# Recognition of an anti-sigma factor antagonist by a nanobody

Target, an anti-sigma factor antagonist from Pseudonocardiaceae: MTEHTTGRVTTTELDDGLLLVHVSGSLDAASHRPVAAELNALFERRPPSMVLDLREVDFMGSAGIALLINAKHRAGRLGTPFAVVADSRSVLRPLQISQVDGALPVHPTVDAAVAAVRLVST

Starting nanobody: QVQLVETGGGLVQPGGSLKLSCAASGSTSGIHLMGWYRQAPGKQRELVATMNSRGQTLSEDSVKGRFTISRDNAKNTVYLQMNSLKPEDTAVYYCNALVIRGGAEDYWGQGTQVTVSS

The two are predicted to dock like this:
């Protein structure tokens, strides 16, 4: 039996101010709220760009998908270049079935996502 | 703004079958996913099966081959056909819909009890 872990966020700020946001645990109806709150606070800092790293997320339900879509829309409204890193079945399958993976800027590696947001942010 | 109503739960013996229904009403344009989650006593809610607007599905491994999700687009209704039921399938089954209209929102039904007991 798998116990749900609370979604957790840690951040790494790169030399150009890019926020690399590491998310771990599950993103479901109950566990996504702390992650959503932290992301909102980070967007309010108006970073030059943001990369959301989901490689350590072990489950993503509909609330997690909604969180990602809403984060992308907020990034767009704020003019913040935004990308997502995902390489696990736990994240990629829900995104594919929801038909939003083409609308979300998903990259398989941190390096690719960082390169993508840096290209736009100059 | 979307209401989801589940029906079809009940008490069955191991090996039995049930068919759950979930009807969506209200502002149903923009529904991207509709499907089923379940929550057993003392456990967290988990995905059972979900279907997108093109009919593609995703199911949890433990129910694969036994449960089938289907839909009637004209009625904004999804179904869960549950065969070969086991005591571990005992749970409250919740309908869920993910709606995307610029932003994204998810909606839940009230749940329907399924009990599998010998």
């Amino acid at each position: 039996m798998t116990e749900h872990t609370t979604g957790r966020v840690t951040t790494t700020e790169l030399d150009d101010g890019l926020l690399l946001v590491h998310v771990s645990g599950s993103l479901d109806a109950a566990s996504h709220r702390p992650v959503a709150a932290e992301l909102n606070a980070l967007f309010e800092r108006r970073p030059p760009s943001m990369v959301l790293d989901l490689r350590e997320v072990d489950f993503m339900g509909s609330a997690g998908i909604a969180l990602l879509i809403n984060a992308k829309h907020r990034a767009g409204r704020l003019g913040t270049p935004f990308a997502v890193v995902a390489d696990s079945r736990s994240v990629l399958r829900p995104l594919q079935i929801s038909q939003v993976d083409g609308a979300l800027p998903v990259h398989p590696t941190v390096d690719a996502a960082v390169a993508a947001v840096r290209l736009v942010s100059t | 703004q979307v209401q989801l109503v589940e029906t079809g739960g009940g008490l069955v013996q191991p090996g039995g079958s049930l068919k759950l229904s979930c009807a969506a009403s209200g502002s149903t344009s923009g529904i991207h996913l509709m499907g089923w989650y379940r929550q057993a006593p003392g456990k967290q809610r988990e995905l059972v099966a979900t279907m997108n607007s093109r009919g593609q599905t995703l199911s949890e491994d433990s129910v694969k081959g036994r449960f089938t999700i289907s839909r009637d687009n004209a009625k904004n209704t999804v179904y869960l056909q549950m065969n070969s039921l086991k005591p571990e399938d005992t749970a409250v089954y919740y309908c869920n819909a993910l709606v995307i209209r610029g932003g994204a929102e998810d909606y839940w039904g009230q749940g329907t009890q399924v009990t599998v007991s010998s």

The site was largely helical. The binder's CDR3 loop lay along the target helix from Ser62 to His73, while CDR1 and CDR2 met a second target patch, from Arg93 to Gln99. Framework residues reached nearby target loops.

Numbering is sequential along each chain, not by an antibody scheme, and all mutations were in the binder. Each trial was compared with the parent sequence, the best design up to that point. Structures and outcomes alike were computed, not measured, with every effect judged by comparing predicted interfaces.

## Trial 1

The p.Leu58His + p.Leu98Val variant was predicted to bind much worse. Binder Leu58 had rested against target Arg93 and Ile97, and binder Leu98 against target Ile65 and Ala66. No reliable pose remained, possibly because a polar ring and a shorter side chain weakened both patches at once.

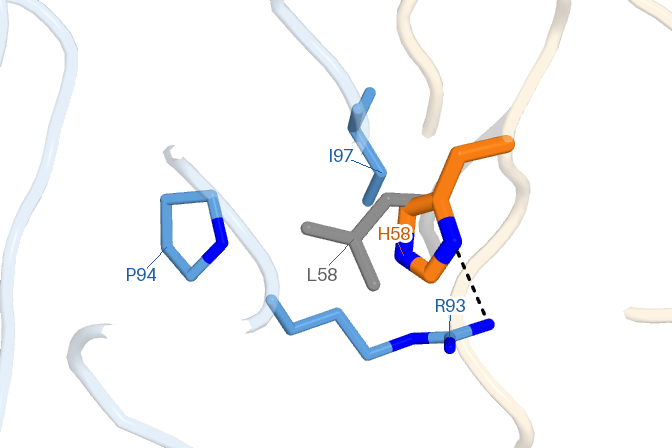
The p.Leu58His mutation, old side chain gray and new orange, with target Arg93, Pro94 and Ile97 in blue. Throughout, dashed lines are the polar contacts of just the one model drawn; the description keeps to bonds found in a majority of the models.

## Trial 2

With p.Leu33Met + p.Asn52Arg + p.Leu98Ser, predicted binding was far worse. Binder Leu33 had covered target Ile97 and Ser98, and binder Asn52 had hydrogen-bonded to that isoleucine's backbone. The variant could not be placed confidently. Crowding by arginine and lost nonpolar surface at binder position 98 were both plausible causes.

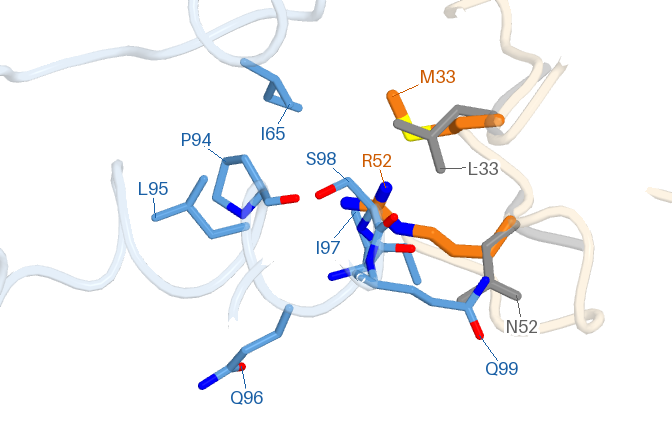
The p.Asn52Arg + p.Leu33Met mutations laid onto the parent pose, near target Ile97, Ser98 and Gln99.

## Trial 3

The pair p.Leu33His + p.Gly103Pro was predicted to bind worse. Histidine only grazed target Ser62 and Ser98, giving up leucine's packing on target Ile97. Proline settled against target His73, and binder Asp61 gained a salt bridge to target Arg89. These gains apparently did not offset the losses, which included hydrogen bonds from binder Gly102 and Asp106 to target His73 and Ser62, respectively.

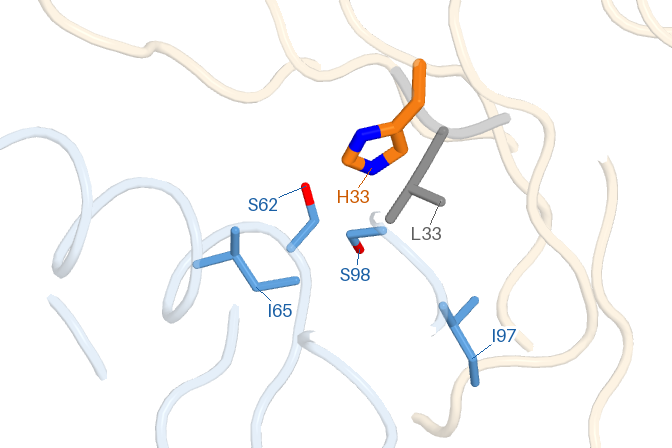
The p.Leu33His mutation with target Ser62, Ile65, Ile97 and Ser98.

## Trial 4

Introducing p.Asn52Ile + p.Ile100Val made predicted binding much worse, and no dependable pose emerged. Isoleucine lacked the amide suited to bonding with the target Ile97 backbone, and its branching may have fitted poorly. Valine shortened a side chain that had lain against target Ile69.

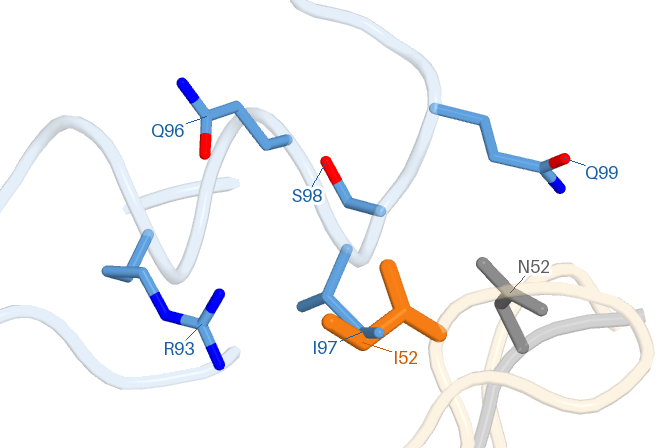
The p.Asn52Ile mutation laid onto the parent pose, near target Ile97 and Gln99.

## Trial 5

A binder carrying p.Asn52Val + p.Gly102Ser was predicted to bind far worse. The replaced asparagine had contacted target Ile97 and Gln99, and the glycine backbone had bonded to target His73. The new pose was uncertain, but a second setback with a branched residue hinted at limited room around binder position 52.

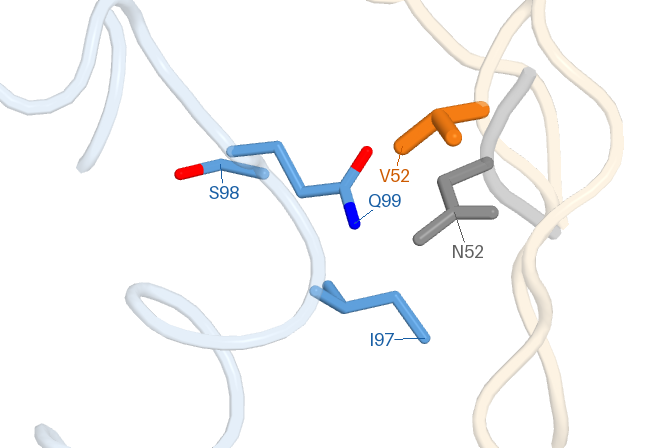
The p.Asn52Val mutation with target Ile97, Ser98 and Gln99.

## Trial 6

The combination p.Ser53Arg + p.Leu58Gly + p.Ala104Tyr was predicted to bind much worse. It replaced a serine bonded to target Gln99, removed the leucine beside target Arg93 and Ile97, and put a large ring where alanine had met target Ala66 and Ile69. No trustworthy pose emerged, and the three effects could not be separated.

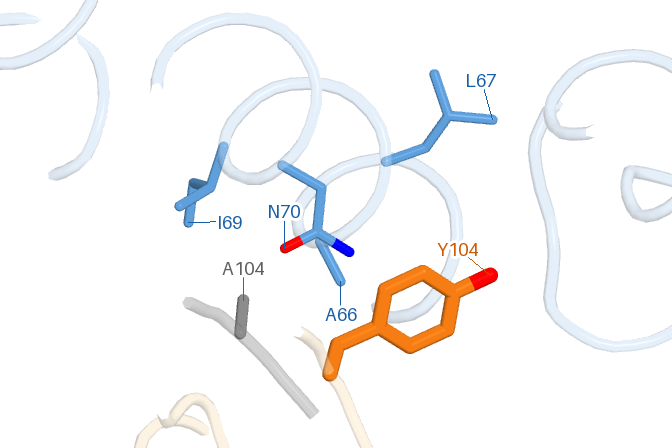
The p.Ala104Tyr mutation with target Ala66, Leu67, Ile69 and Asn70.

## Trial 7

With p.Asn52Gly + p.Ser53Arg, the nanobody was predicted to bind better and became the parent sequence. Both positions lost their hydrogen bonds, retaining only faint contact around target Ile97. Binder Arg54 also lost its bond to target Gln99, and binder Gln44 left target His4.

In exchange, binder Tyr37 gained packing and a hydrogen bond with target Asp28, and binder Gln56 met target Ile97. Glycine may have given the interface room to settle, although neither mutation was tested alone.

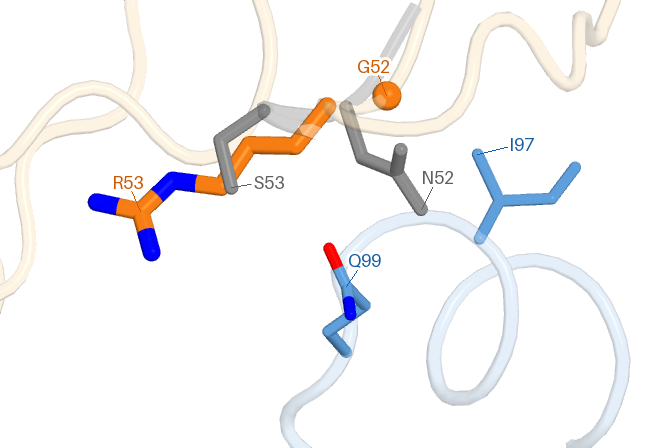
The p.Asn52Gly + p.Ser53Arg mutations with target Ile97 and Gln99.

## Trial 8

For p.Leu33Val + p.Ile100Leu + p.Gly102Thr, the prediction was much worse binding. The new leucine still met target Ile69, but valine no longer reached target Ile97, and threonine lacked the backbone bond to target His73. The pose shifted, gaining hydrogen bonds to target Gln99 and His4 while losing framework contacts with target Asp28 and Phe59.

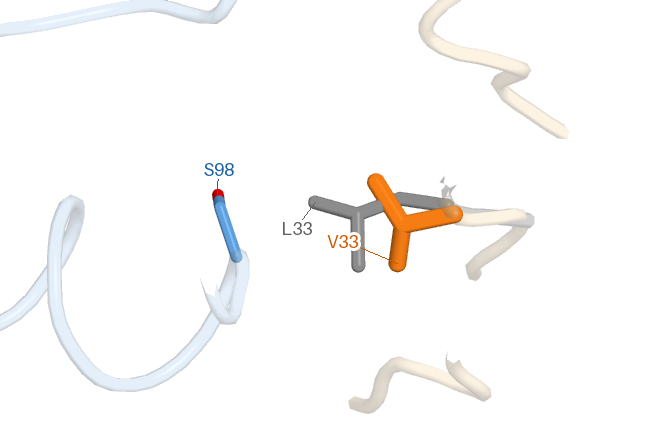
The p.Leu33Val mutation near target Ser98, with the old binder laid onto the new pose.

## Trial 9

The p.Leu98Phe + p.Ile100Thr variant was predicted to bind far worse and had no reliable placement. The original aliphatic pair had covered target Ile65, Ala66 and Ile69. This nonpolar helix face may have been poorly matched by a rigid ring, a small polar side chain, or both.

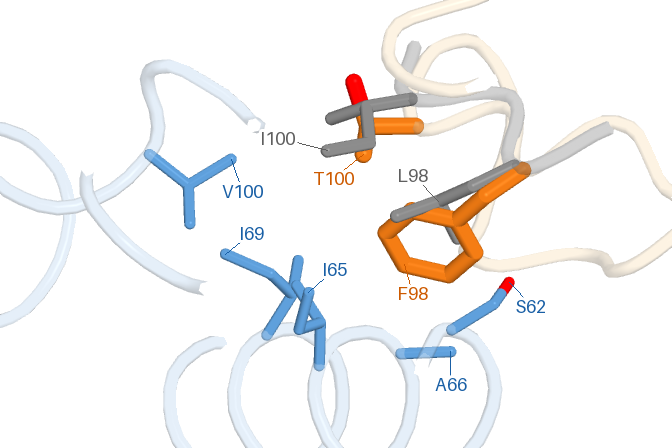
The p.Leu98Phe + p.Ile100Thr mutations laid onto the parent pose, near target Ile65, Ala66 and Ile69.

## Trial 10

After p.Leu33Glu + p.Thr57Gln, predicted binding was much worse, with the pose unresolved. Binder Thr57 had bonded to target Arg93 through its backbone, which glutamine could in principle also do. The likelier cost was a charge replacing leucine beside the nonpolar target Ile97.

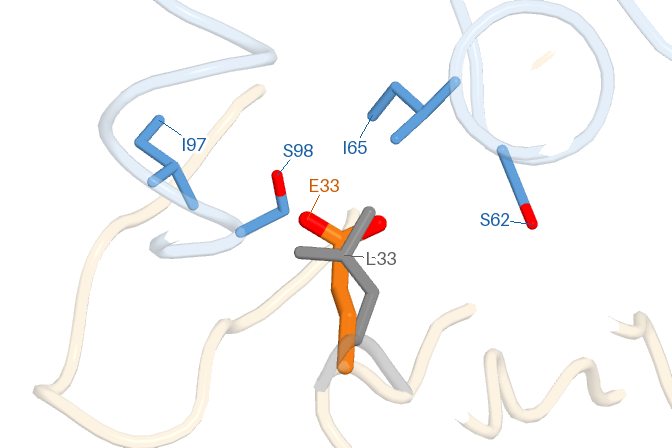
The p.Leu33Glu mutation laid onto the parent pose, near target Ile65, Ile97 and Ser98.

## Trial 11

The pair p.His32Arg + p.Gly103Leu was predicted to bind better, and both mutations were carried forward. The old residues had only brushed the target. Arginine, a long hydrogen-bond donor, now reached the backbone of target Ser98 and Gln99, while leucine supplied packing against target Asn70 and His73. Binder Glu46 also met target Met1. Either mutation could have driven the gain.

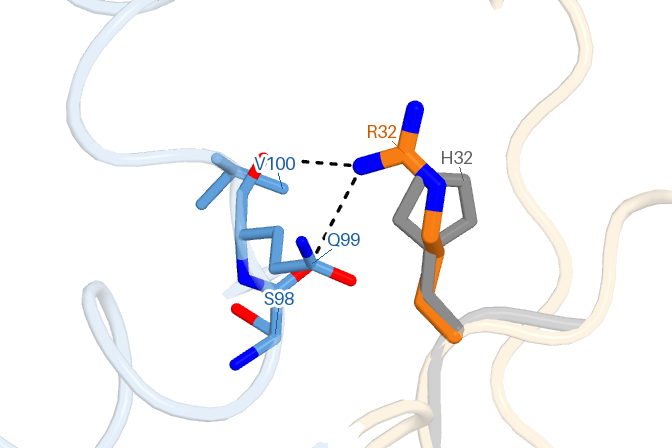
The p.His32Arg mutation with target Ser98, Gln99 and Val100.

## Trial 12

Introducing p.Met34Leu + p.Arg101Leu + p.Asp106Val gave better predicted binding and a new parent sequence. Binder positions 34 and 101 had no stable target contact before or after. Valine kept aspartate's packing on target Ser62 without its hydrogen bond, and binder Leu58 regained contact with target Arg93 and Ile97. Avoiding a partly buried charge may have helped, but the contacts left the cause unclear.

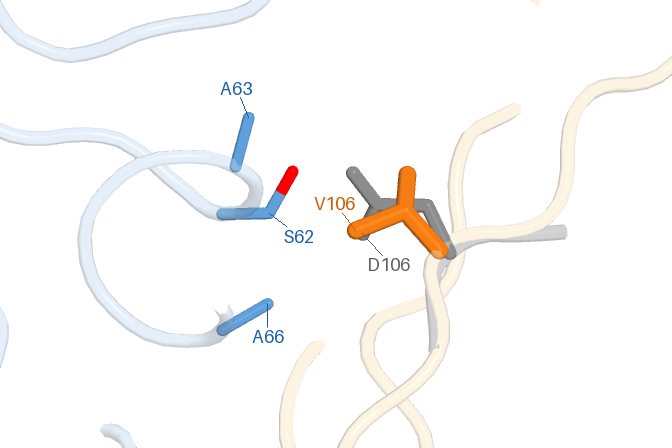
The p.Asp106Val mutation with target Ser62, Ala63 and Ala66.

## Trial 13

A binder carrying p.Leu33Gln + p.Ala104Trp was predicted to bind much worse and could not be placed reliably. Glutamine brought polarity to the contact with target Ile97. Tryptophan, like tyrosine earlier, probably exceeded the space that alanine had filled against target Ala66 and Ile69.

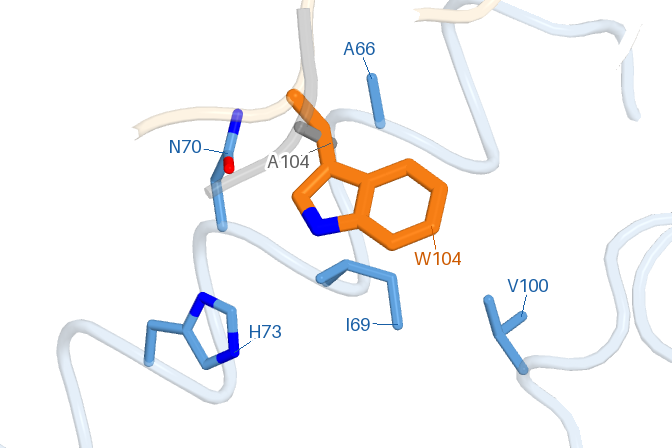
The p.Ala104Trp mutation with target Ala66, Ile69, Asn70 and His73.

## Trial 14

With p.Thr57Val + p.Leu98Trp + p.Ile100Val, predicted binding was far worse. The nanobody adopted a different pose, losing the backbone bond from its position 57 to target Arg93. Tryptophan lay against target Phe82, Pro105, Val117 and Val120, while binder Val100 scarcely touched the target. The large ring may not have fitted leucine's place on the original helix.

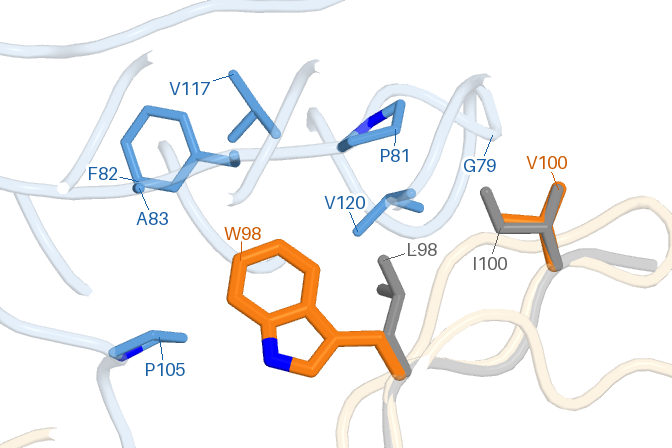
The p.Leu98Trp + p.Ile100Val mutations near target Phe82, Pro105 and Val120, with the old binder laid onto the new pose.

## Trial 15

The p.Gln56Met + p.Thr57Glu variant was predicted to bind about as well as the parent sequence, which was retained. Methionine kept the contact with target Ile97 and added target Gln96, while glutamate preserved the backbone bond to target Arg93. Binder Leu58 lost its packing on that arginine, perhaps cancelling any gain.

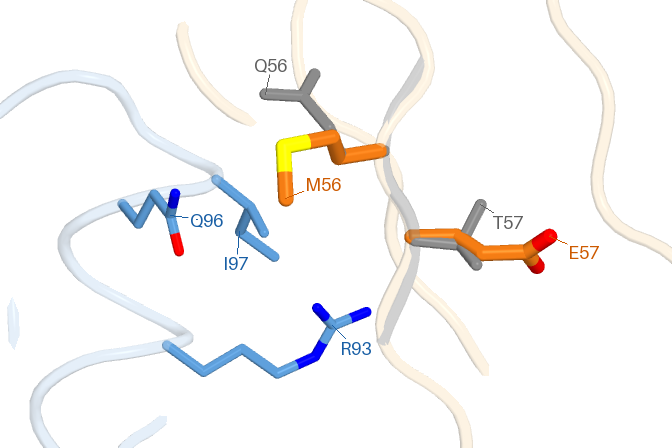
The p.Gln56Met + p.Thr57Glu mutations with target Arg93, Gln96 and Ile97.

## Trial 16

For p.Arg53Tyr + p.Leu98Gly, the prediction was much worse binding. Tyrosine added a backbone-to-backbone bond with target Ile97 and packing on target Gln99. Glycine, however, abandoned target Ile65 and Ala66, and contacts elsewhere with target Ala30 and Arg93 lapsed. Uncovering the nonpolar helix face probably outweighed the additions.

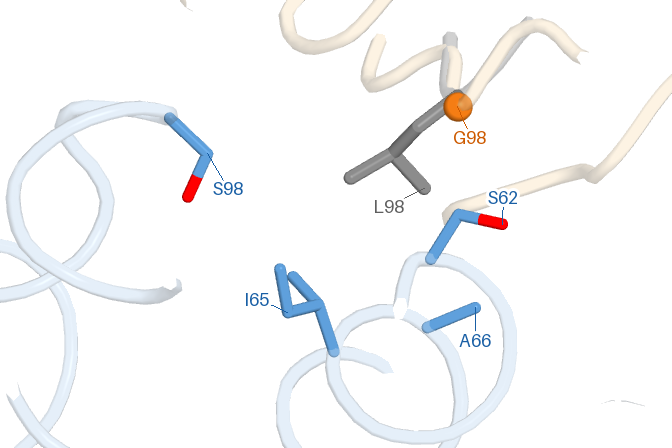
The p.Leu98Gly mutation with target Ser62, Ile65 and Ala66.

## Trial 17

The pair p.Leu58Met + p.Gly102Ser left predicted binding essentially unchanged and was not carried forward. Methionine retained packing on target Pro94 and Ile97, though not Arg93, and serine lost the backbone bond to target His73. This tolerance pointed to valine as the main problem in trial 5, although the parent sequences differed.

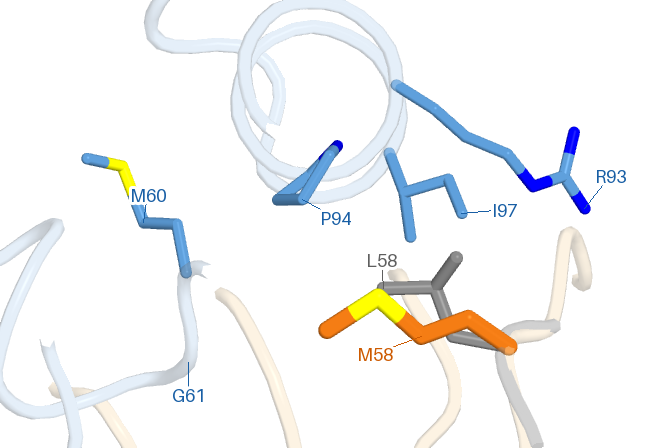
The p.Leu58Met mutation with target Arg93, Pro94 and Ile97.

## Trial 18

With p.Gly52Glu + p.Arg54Leu, the nanobody was predicted to bind worse. Glutamate gained packing on target Ile97, but leucine hardly reached target Gln99, where arginine had rested. Binder Arg32 and Gln44 also lost packing on target Ser98 and Ala30, respectively. Refilling binder position 52 may have disturbed the wider fit.

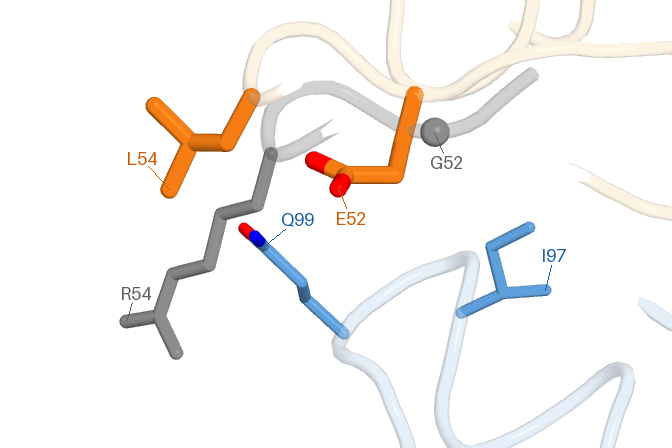
The p.Gly52Glu + p.Arg54Leu mutations with target Ile97 and Gln99.

## The resulting design

The best design came from trial 12 and was predicted to bind far better than the start, with a confidently modelled interface. It carried p.His32Arg + p.Met34Leu + p.Asn52Gly + p.Ser53Arg + p.Arg101Leu + p.Gly103Leu + p.Asp106Val.

Final sequence: QVQLVETGGGLVQPGGSLKLSCAASGSTSGIRLLGWYRQAPGKQRELVATMGRRGQTLSEDSVKGRFTISRDNAKNTVYLQMNSLKPEDTAVYYCNALVILGLAEVYWGQGTQVTVSS

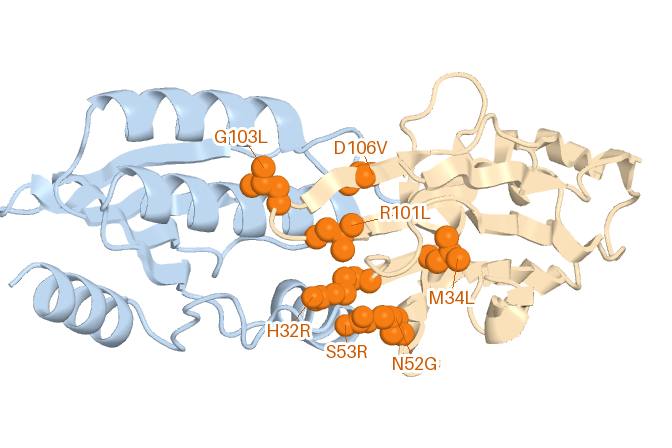
The final complex, target pale blue and binder pale orange, with side chains that differ from the start as orange spheres.

## What the target favored

The predictions favored a closely fitted aliphatic core: binder Leu98, Ile100 and Ala104 against target Ile65, Ala66 and Ile69, and binder Leu33 and Leu58 around target Ile97. Methionine was tolerated at binder position 58.

Around this core, they favored glycine at binder position 52, a long donor at 32 for the target backbone, and nonpolar side chains at 103 and 106. Binder Tyr37 and Asn96 supplied hydrogen bonds to target Ser62.

Predicted binding suffered in variants with polar or shorter residues at binder position 33, smaller or aromatic ones at 98, large rings at 104, or branched or long side chains at 52. Because mutations always came in groups, these preferences remained inferences. Overall, the predictions favored adding contacts at the rim while keeping the nonpolar core intact.